Antibody substitutions at a helical site on a Streptomyces DUF5133 protein

An arginine projects from a helix of the target, a DUF5133 domain-containing protein from Streptomyces, and meets both the heavy chain (HC) and the light chain (LC) of a designed antibody Fv. All structures and binding outcomes described here are computed predictions, with no laboratory measurement behind them.

Target sequence: MLLPDKPQVAFLLERYRAWERLMLANPSNGTVRGRFEDTAYTLCVLMGRRSAREAALAAEHYLGTRKSPCTVSDPLG

Starting Fv: VH: QVQLQQSGPRLVRPSQTLSLTCAISGDSITSRGNQWNWIRQSPSRGLEWLGYTGQSSSFYNDYAVSVKSRITVNPDTSRNQFTLQLNSVTPEDTALYYCARGDNERGFDYWGQGTLVTVSS VL: QSALTQPASVSGSPGQSITISCTGTSSDIGRYNSVSWYQQHPDKAPKVLLYYVSSRASGVSSRFSGSKSGNTASLTISGLQAEDQADYHCSSEDSSGKYVFGGGTKLTVL

This is the structural model for those sequences.
């Protein structure tokens, strides 16, 4: 498949964001870290990016859920 | 083709430890993005997820609250298998036990054949 | 006690459509799109039918479809066939990432 399936991208991005929130709230919990790292890795593989941040931005752009690639603000802020 | 082959005893006495093994072929227990699960089924409770081991930078676990104090799921990378240990069993632990592969995408997509475990004197 | 509520049984005639419900809470079905459905014939392990609420697993007929509204997910089987007679289970992740199942539904094809 040359282009990733949009429902698959949307689901994995949703899972990545959910585990990211749990990771930020529970940074020393090994289970939360493991699940977050797995969702991050899977999203990176799907989007063909080396970092989870880049993969998430690429997924958002691909789905049309972000307005501008020139916006560099931290999504946590 | 991924296959999960279960082994272990069918009869366990109350207060003892239930131990089951799930051997993996067609995939690796160290594959990123998968969790290796134990799920049991009884007429009174239906399907009940018990816990898993998964690999990220290292192995990690999660367990159902109902069994968390008694359960361990261990990987064995040299044999490409994982085990269930459930301590201090009672007759309420009588069930058909399955191992299953889960992932971040496809749910529980491969299941073992099932092992009926009876906890009885 | 199952965390997700399914009807104990449903029935339908060949060629009809039936729907099986799976009701949870805002902490599981209502929070995430992680609903999966499993078919289980007698003496067999469950087999995944749907994941992501509505995505069909490989080799699963398009007669099987899924949806979700609020805290309730639904499995719809159209063009009911005798081979569809089985138990059906739903599952979801909860807010802590643990997995929960419905109590199961026995489908009878009359």
């Amino acid at each position: 498949m040359l282009l990733p399936d949009k429902p698959q991208v949307a689901f994995l991005l949703e899972r990545y964001r959910a585990w990211e929130r749990l990771m930020l709230a529970n940074p020393s919990n090994g289970t939360v870290r493991g699940r977050f790292e797995d969702t991050a890795y899977t999203l990176c593989v799907l989007m063909g990016r080396r970092s989870a941040r880049e993969a998430a931005l690429a997924a958002e752009h691909y789905l049309g859920t972000r307005k501008s690639p020139c916006t560099v603000s931290d999504p946590l802020g | 083709q991924v296959q999960l082959q279960q082994s272990g005893p069918r009869l366990v006495r109350p207060s003892q430890t239930l131990s089951l093994t799930c051997a993996i072929s067609g995939d690796s227990i160290t594959s990123r993005g998968n969790q290796w699960n134990w799920i049991r089924q009884s007429p009174s409770r239906g399907l009940e997820w018990l816990g898993y081991t998964g690999q990220s930078s290292s192995f990690y676990n999660d367990y159902a609250v109902s069994v968390k104090s008694r359960i361990t799921v261990n990987p064995d990378t040299s044999r490409n298998q994982f085990t269930l240990q459930l301590n201090s069993v009672t007759p309420e632990d009588t069930a058909l036990y399955y191992c299953a592969r889960g992932d971040n995408e496809r749910g529980f997509d491969y299941w073992g054949q099932g092992t009926l475990v009876t906890v009885s004197s | 006690q199952s965390a997700l509520t399914q009807p104990a049984s449903v029935s339908g005639s060949p060629g009809q459509s039936i729907t099986i419900s799976c009701t949870g809470t805002s902490s599981d079905i209502g929070r995430y799109n992680s609903v999966s459905w499993y078919q289980q014939h007698p003496d067999k392990a469950p087999k995944v039918l749907l994941y992501y609420v509505s995505s069909r697993a490989s080799g699963v007929s398009s007669r099987f479809s899924g949806s979700k509204s609020g805290n309730t997910a639904s499995l719809t089987i159209s063009g009911l066939q005798a081979e569809d007679q089985a138990d059906y289970h739903c599952s979801s992740e909860d807010s802590s990432g643990k997995y929960v199942f419905g109590g199961g539904t026995k489908l009878t094809v009359l």

Numbering runs sequentially along each chain. Antibody residues carry an HC or LC prefix, and unprefixed residues belong to the target. The arginine is Arg35, which hydrogen-bonds to HC Tyr52 and the backbone of LC Gly97 and, like Arg15, forms a salt bridge with LC Glu93. Along the same helix, Glu37 and Asp38 face the heavy chain, while Gln8 and Phe11 meet CDR-L2. Each variant is made from and compared with the incumbent, the best design so far, which at first is the starting Fv.

HC S57G/N104P is predicted to be very damaging. In the incumbent, HC Ser57 hydrogen-bonds to Glu37 through both side chain and backbone, and HC Asn104 in CDR-H3 bonds to Arg15, Thr42 and the backbone of Asp38. Neither glycine nor proline offers a polar side chain, and both alter loop flexibility. The variant cannot be placed reliably on the target, and either substitution could be responsible.

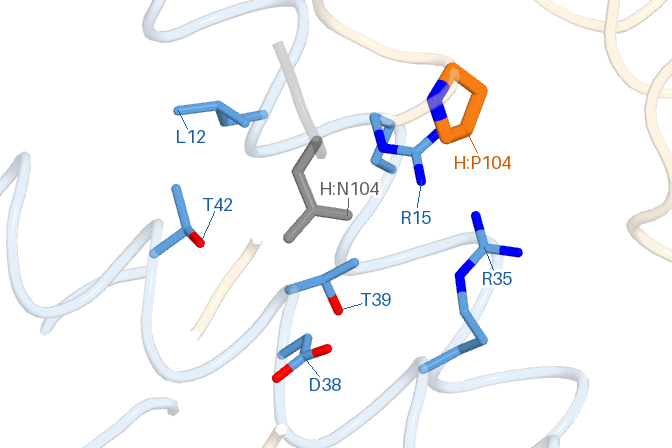
HC N104P laid onto the incumbent's pose, with the old side chain gray, the new one orange, and target residues including Arg15, Asp38 and Thr42 blue. Only one of the repeated predictions is pictured each time, with dashes for its possible hydrogen bonds; only those that persist from model to model count as bonds in the text.

With HC Y52W, predicted affinity decreases sharply. The CDR-H2 tyrosine hydrogen-bonds to Arg35, whereas the tryptophan variant yields no dependable model of the complex. Tryptophan lacks the hydroxyl, and its broad, rigid ring may not fit here.

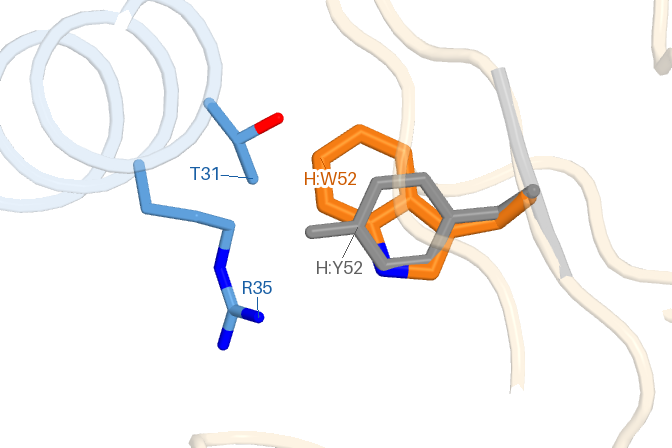
HC Y52W laid onto the incumbent's pose beside target Thr31 and Arg35.

The HC S56N variant is expected to be a much weaker binder. HC Ser56 in CDR-H2 lies against Gly34 and Glu37 and hydrogen-bonds to the latter. The asparagine's contacts are uncertain, but a glycine lets a loop approach a helix closely, perhaps leaving room for only a small side chain.

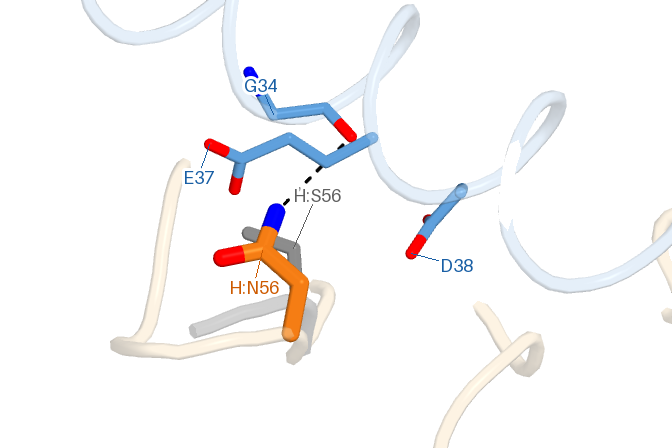
HC S56N with target Gly34, Glu37 and Asp38.

Combining HC Y60F with LC N33D is predicted to be highly harmful. HC Tyr60 in CDR-H2 rests along Gly34, Arg35 and Asp38 and hydrogen-bonds to Asp38, while LC Asn33 in CDR-L1 only grazes Phe11 and Glu14. No trustworthy complex emerges. Losing the hydroxyl is a plausible cause, but so is placing an acid near Glu14.

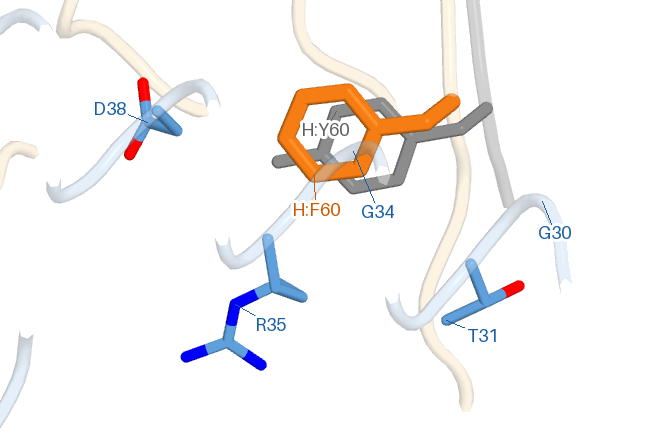
HC Y60F with target Thr31, Gly34, Arg35 and Asp38.

LC Y52I is predicted to be helpful, and it becomes the incumbent. The CDR-L2 tyrosine lay against Gln8 and Phe11, and the isoleucine keeps the Phe11 contact. Elsewhere, HC Glu105 gains contact with Phe11, and HC Asn104 loses its side-chain bond to Arg15. A compact hydrophobic residue probably suits the phenyl ring while leaving space for CDR-H3.

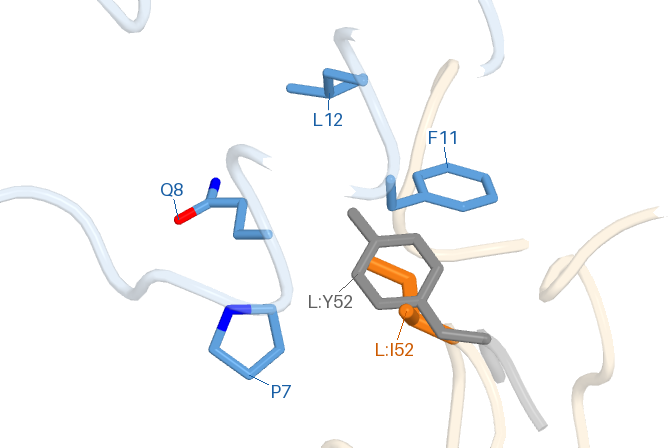
LC Y52I with target Pro7, Gln8, Phe11 and Leu12.

LC E93Q/G97Y, in CDR-L3, leaves predicted affinity about the same and is not kept. LC Gln93 replaces the salt bridges to Arg15 and Arg35 with a hydrogen bond to Arg15. LC Tyr97 gives up the backbone bond to Arg35 but settles against Arg15, Trp19 and Leu22. HC Asn104 also loses its backbone bond to Arg15 and its packing against Thr42. The new aromatic contacts may offset these losses.

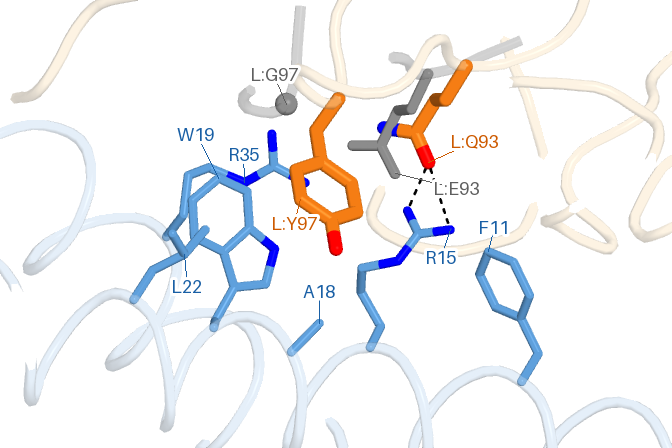
LC E93Q/G97Y with target Arg15, Trp19, Leu22 and Arg35.

For HC N104Y, predicted affinity decreases greatly. The asparagine bonds to Thr42 and the Asp38 backbone, and its own backbone bonds to Arg15. Tyrosine instead hydrogen-bonds to Arg35 and leans on Arg35 and Thr39. A short amide apparently matches the spacing of the original partners in a way that a long aromatic side chain cannot.

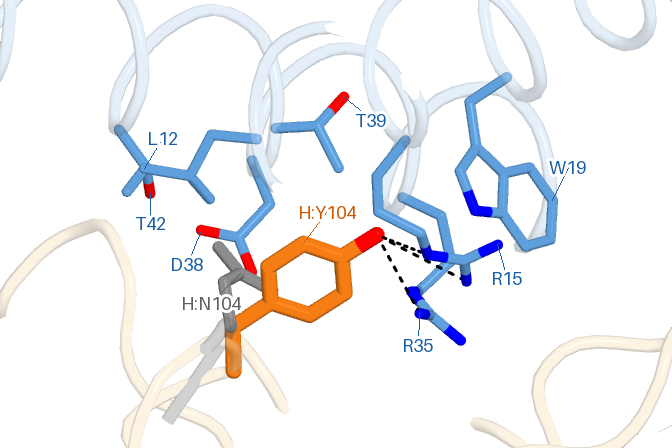
HC N104Y with target Arg15, Arg35, Asp38, Thr39 and Thr42.

HC E105R together with LC Y32G is predicted to be advantageous, and both are carried forward. In CDR-H3, HC Arg105 preserves the Gln8 hydrogen bond and the Leu12 contact, and trades Phe11 for Thr42. The CDR-L1 position stays peripheral, brushing Ala18 before and Phe11 after. LC Ile52 gains contact with Gln8, and LC Arg31 no longer sits near the like charge of Arg21, although HC Asn104 loses its backbone bond to Arg15. The benefit could reflect arginine's reach, reduced repulsion, or both.

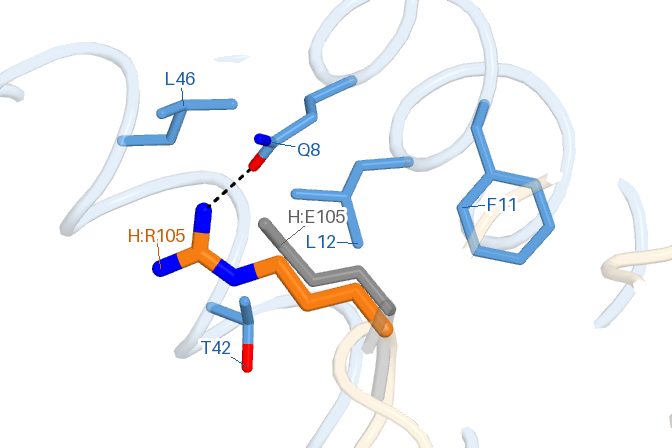
HC E105R with target Gln8, Phe11, Leu12 and Thr42.

Pairing HC R105G with LC G97L is expected to give a far weaker binder, whose placement on the target is unresolved. Glycine removes the side chain that spanned Gln8, Leu12 and Thr42, and leucine adds bulk where the LC backbone bonds to Arg35. An earlier variant accommodated tyrosine at that LC position, so bulk alone is a doubtful explanation, but the two effects cannot be separated.

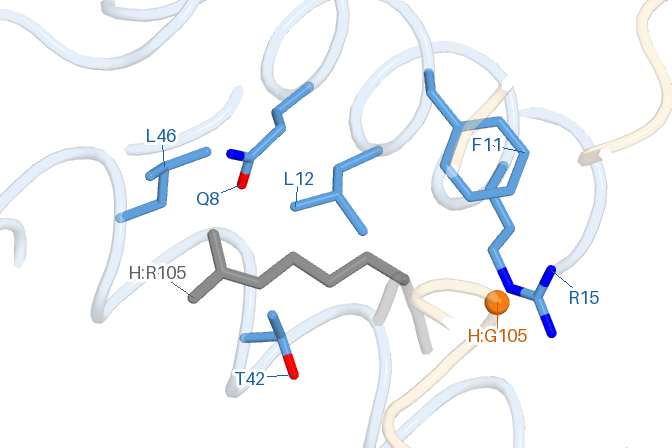
HC R105G with target Gln8, Leu12, Thr42 and their neighbors.

LC E93D is predicted to be harmless but offers no gain, so the incumbent stands. The shorter acid keeps the salt bridge to Arg15 and loses the one to Arg35, while LC Arg31 comes near the positive charge of Arg15. Bridging both arginines from this position therefore seems dispensable.

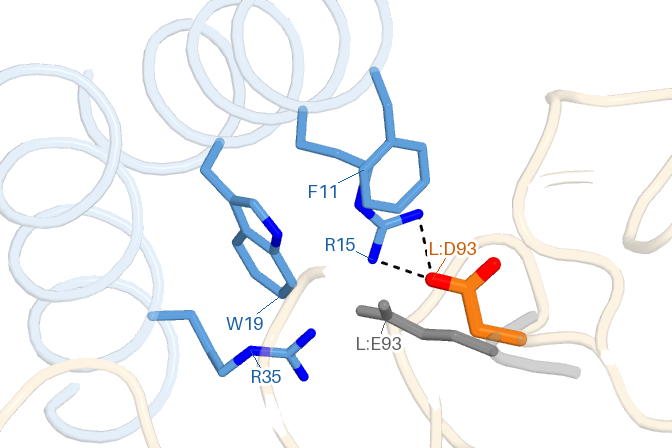
LC E93D with target Phe11, Arg15, Trp19 and Arg35.

HC S57D is predicted to be severely damaging. The CDR-H2 serine's hydrogen bonds to Glu37 disappear, and the aspartate sits close to that carboxylate. Exchanging a hydrogen-bond donor for a negative charge probably turns attraction into repulsion.

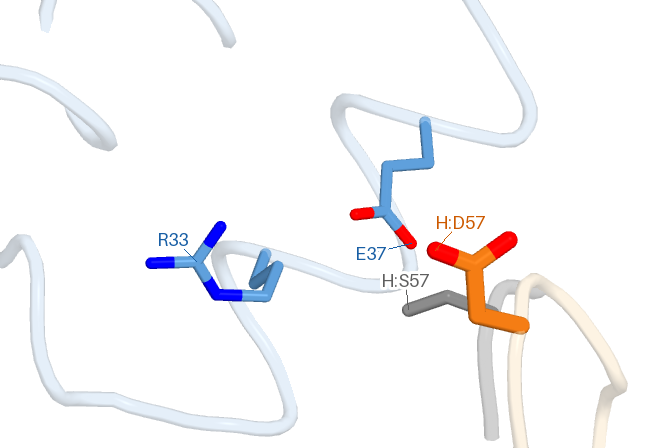
HC S57D with target Arg33 and Glu37.

HC Y52R is predicted to be tolerated, with too little change to displace the incumbent. The tyrosine by now only skims Thr31 and Arg35, and arginine brings a positive charge close to Arg35. However, framework residue HC Asp62 gains a salt bridge to Arg35, HC Gln35 bonds to Asp38, and HC Arg105 reaches Phe11. These gains may balance the repulsion and a lost contact between HC Tyr60 and Thr31. Flexible arginine may also fit more easily than tryptophan, though the two were tried in different backgrounds.

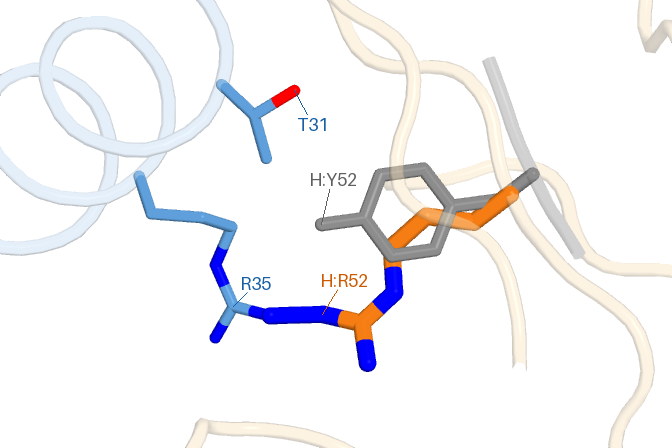
HC Y52R with target Thr31 and Arg35.

With HC N34V, predicted affinity increases, making this variant the incumbent. Both asparagine and valine at this CDR-H1 position make only glancing contact with Asp38, so direct contacts do not explain the result. LC Tyr99 in CDR-L3 gains a hydrogen bond to Arg35, which suggests an indirect effect on how the loops sit.

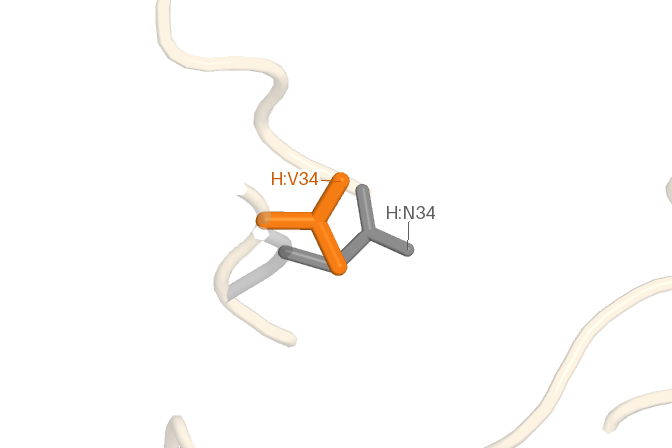
HC N34V, with no target residue close enough to be drawn.

HC G33E/S57N is predicted to be harmful. HC Glu33 in CDR-H1 retains the glycine's backbone bond to Asp38, adds packing against Tyr41 and Thr42, and bonds to Thr42. HC Asn57 touches Glu37 and keeps a side-chain bond to it, but loses the backbone bond. HC Gln35 gains a bond to Asp38, while those from HC Asn104 to the Asp38 backbone and LC Tyr99 to Arg35 vanish. The added contacts seem not to repay the disturbance of existing ones.

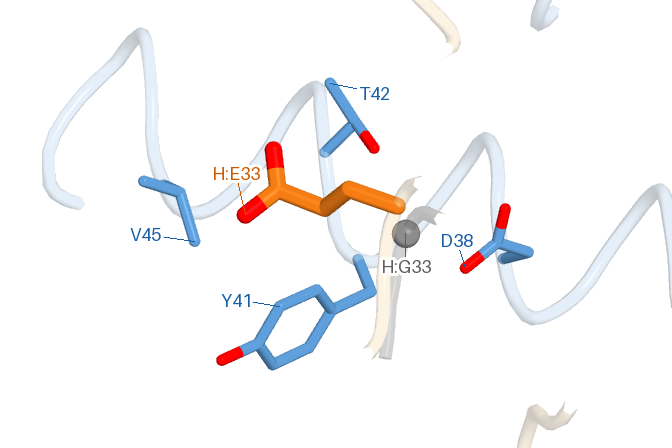
HC G33E with target Asp38, Tyr41, Thr42 and Val45.

LC S34M/S95E is predicted to be neutral and is set aside. Methionine in CDR-L1 rests on Phe11 as serine did, and the CDR-L3 position remains at the fringe of Leu22. The unchanged partners are consistent with the unchanged outcome.

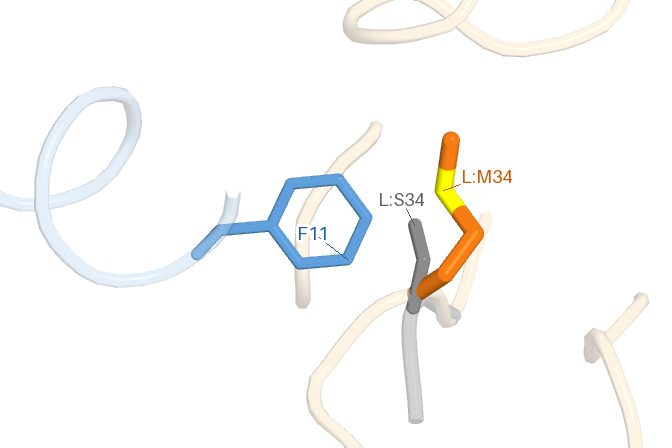
LC S34M with target Phe11.

The HC Q35S variant is expected to be a weaker binder. The CDR-H1 glutamine lightly touches Arg35 and Asp38, whereas serine makes no lasting contact, and the bond from LC Tyr99 to Arg35 is lost. The longer side chain may support the polar network around that arginine.

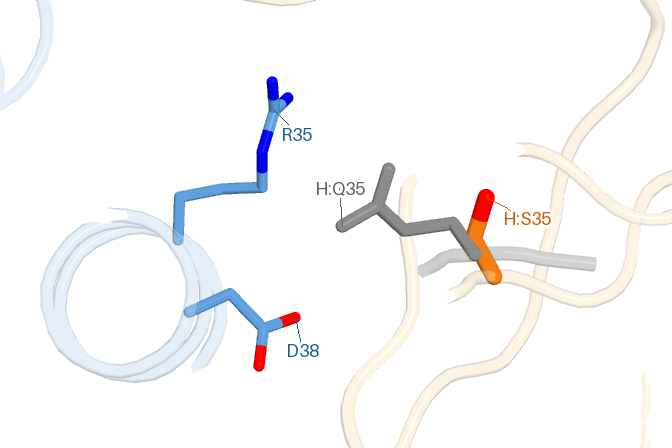
HC Q35S with target Arg35 and Asp38.

With HC Y60L, predicted affinity decreases steeply. The tyrosine covers Thr31, Gly34, Arg35 and Asp38 and bonds to Asp38, while the leucine variant has no reliable bound arrangement. Leucine lacks both the flat ring and the hydroxyl, and either loss could matter.

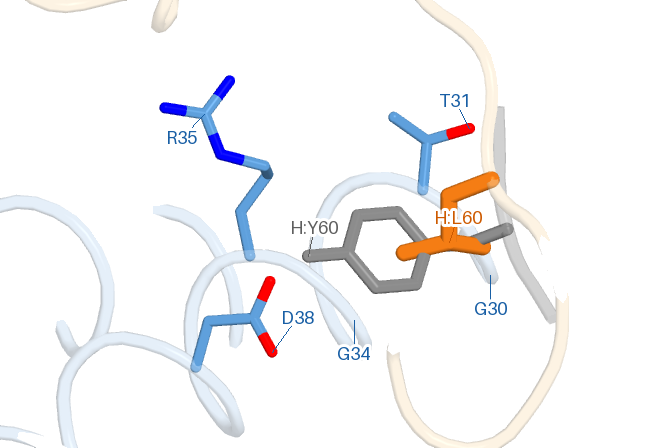
HC Y60L with target Thr31, Gly34, Arg35 and Asp38.

HC G33D combined with LC E93I is predicted to be very harmful, and the new contacts cannot be assigned with confidence. Aspartate introduces an acid where the HC backbone bonds to Asp38, and isoleucine removes the charged partner of Arg15 and Arg35. Repulsion, unpaired arginines, or both may account for the decline.

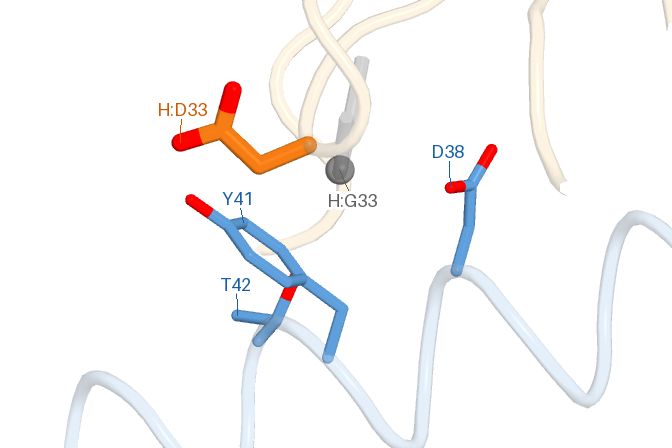
HC G33D laid onto the incumbent's pose beside target Asp38, Tyr41 and Thr42.

The best design overall carries HC N34V/E105R and LC Y32G/Y52I. Its interface is modelled with confidence, and it is expected to be a much stronger binder than the starting Fv.

Final Fv: VH: QVQLQQSGPRLVRPSQTLSLTCAISGDSITSRGVQWNWIRQSPSRGLEWLGYTGQSSSFYNDYAVSVKSRITVNPDTSRNQFTLQLNSVTPEDTALYYCARGDNRRGFDYWGQGTLVTVSS VL: QSALTQPASVSGSPGQSITISCTGTSSDIGRGNSVSWYQQHPDKAPKVLLYIVSSRASGVSSRFSGSKSGNTASLTISGLQAEDQADYHCSSEDSSGKYVFGGGTKLTVL

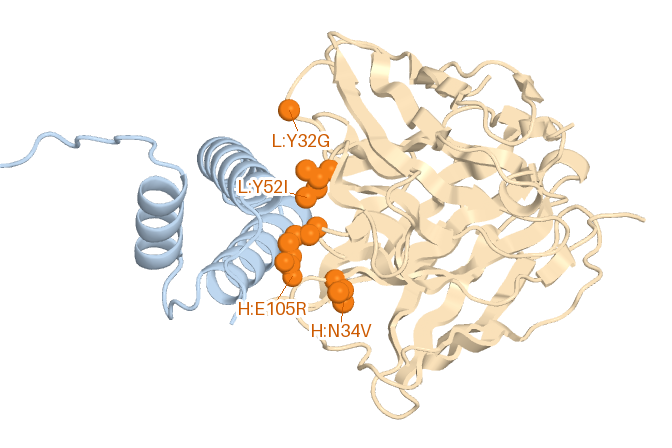
The whole final complex, with the target pale blue, the Fv pale orange, and side chains that differ from the start as orange spheres.

Along the helix from Thr31 to Thr42, the predictions favor closely fitted hydrogen-bonding groups. These are small serines at HC 56 and 57 for Glu37, tyrosine at HC 60 for the helix surface and Asp38, and a short amide at HC 104 for Thr42 and the Asp38 backbone. Glycine at HC 33 adds a backbone bond to Asp38. Around Arg15 and Arg35, they favor an acidic or polar residue at LC 93, with valine at HC 34 and glutamine at HC 35 apparently helping LC Tyr99 engage Arg35. At Gln8, Phe11 and Leu12, they favor a compact hydrophobic residue at LC 52 and a long, hydrogen-bonding arginine at HC 105, whose benefit is seen only together with glycine at LC 32.

The predictions argue against an acid at HC 57, tryptophan at HC 52, larger side chains at HC 56 or 104, and leucine at HC 60. Acids at HC 33 are also suspect, though they appear only in paired substitutions. Overall, the predictions favor preserving the heavy chain's hydrogen bonds to Glu37, Asp38 and Thr42 while refining the residues around them.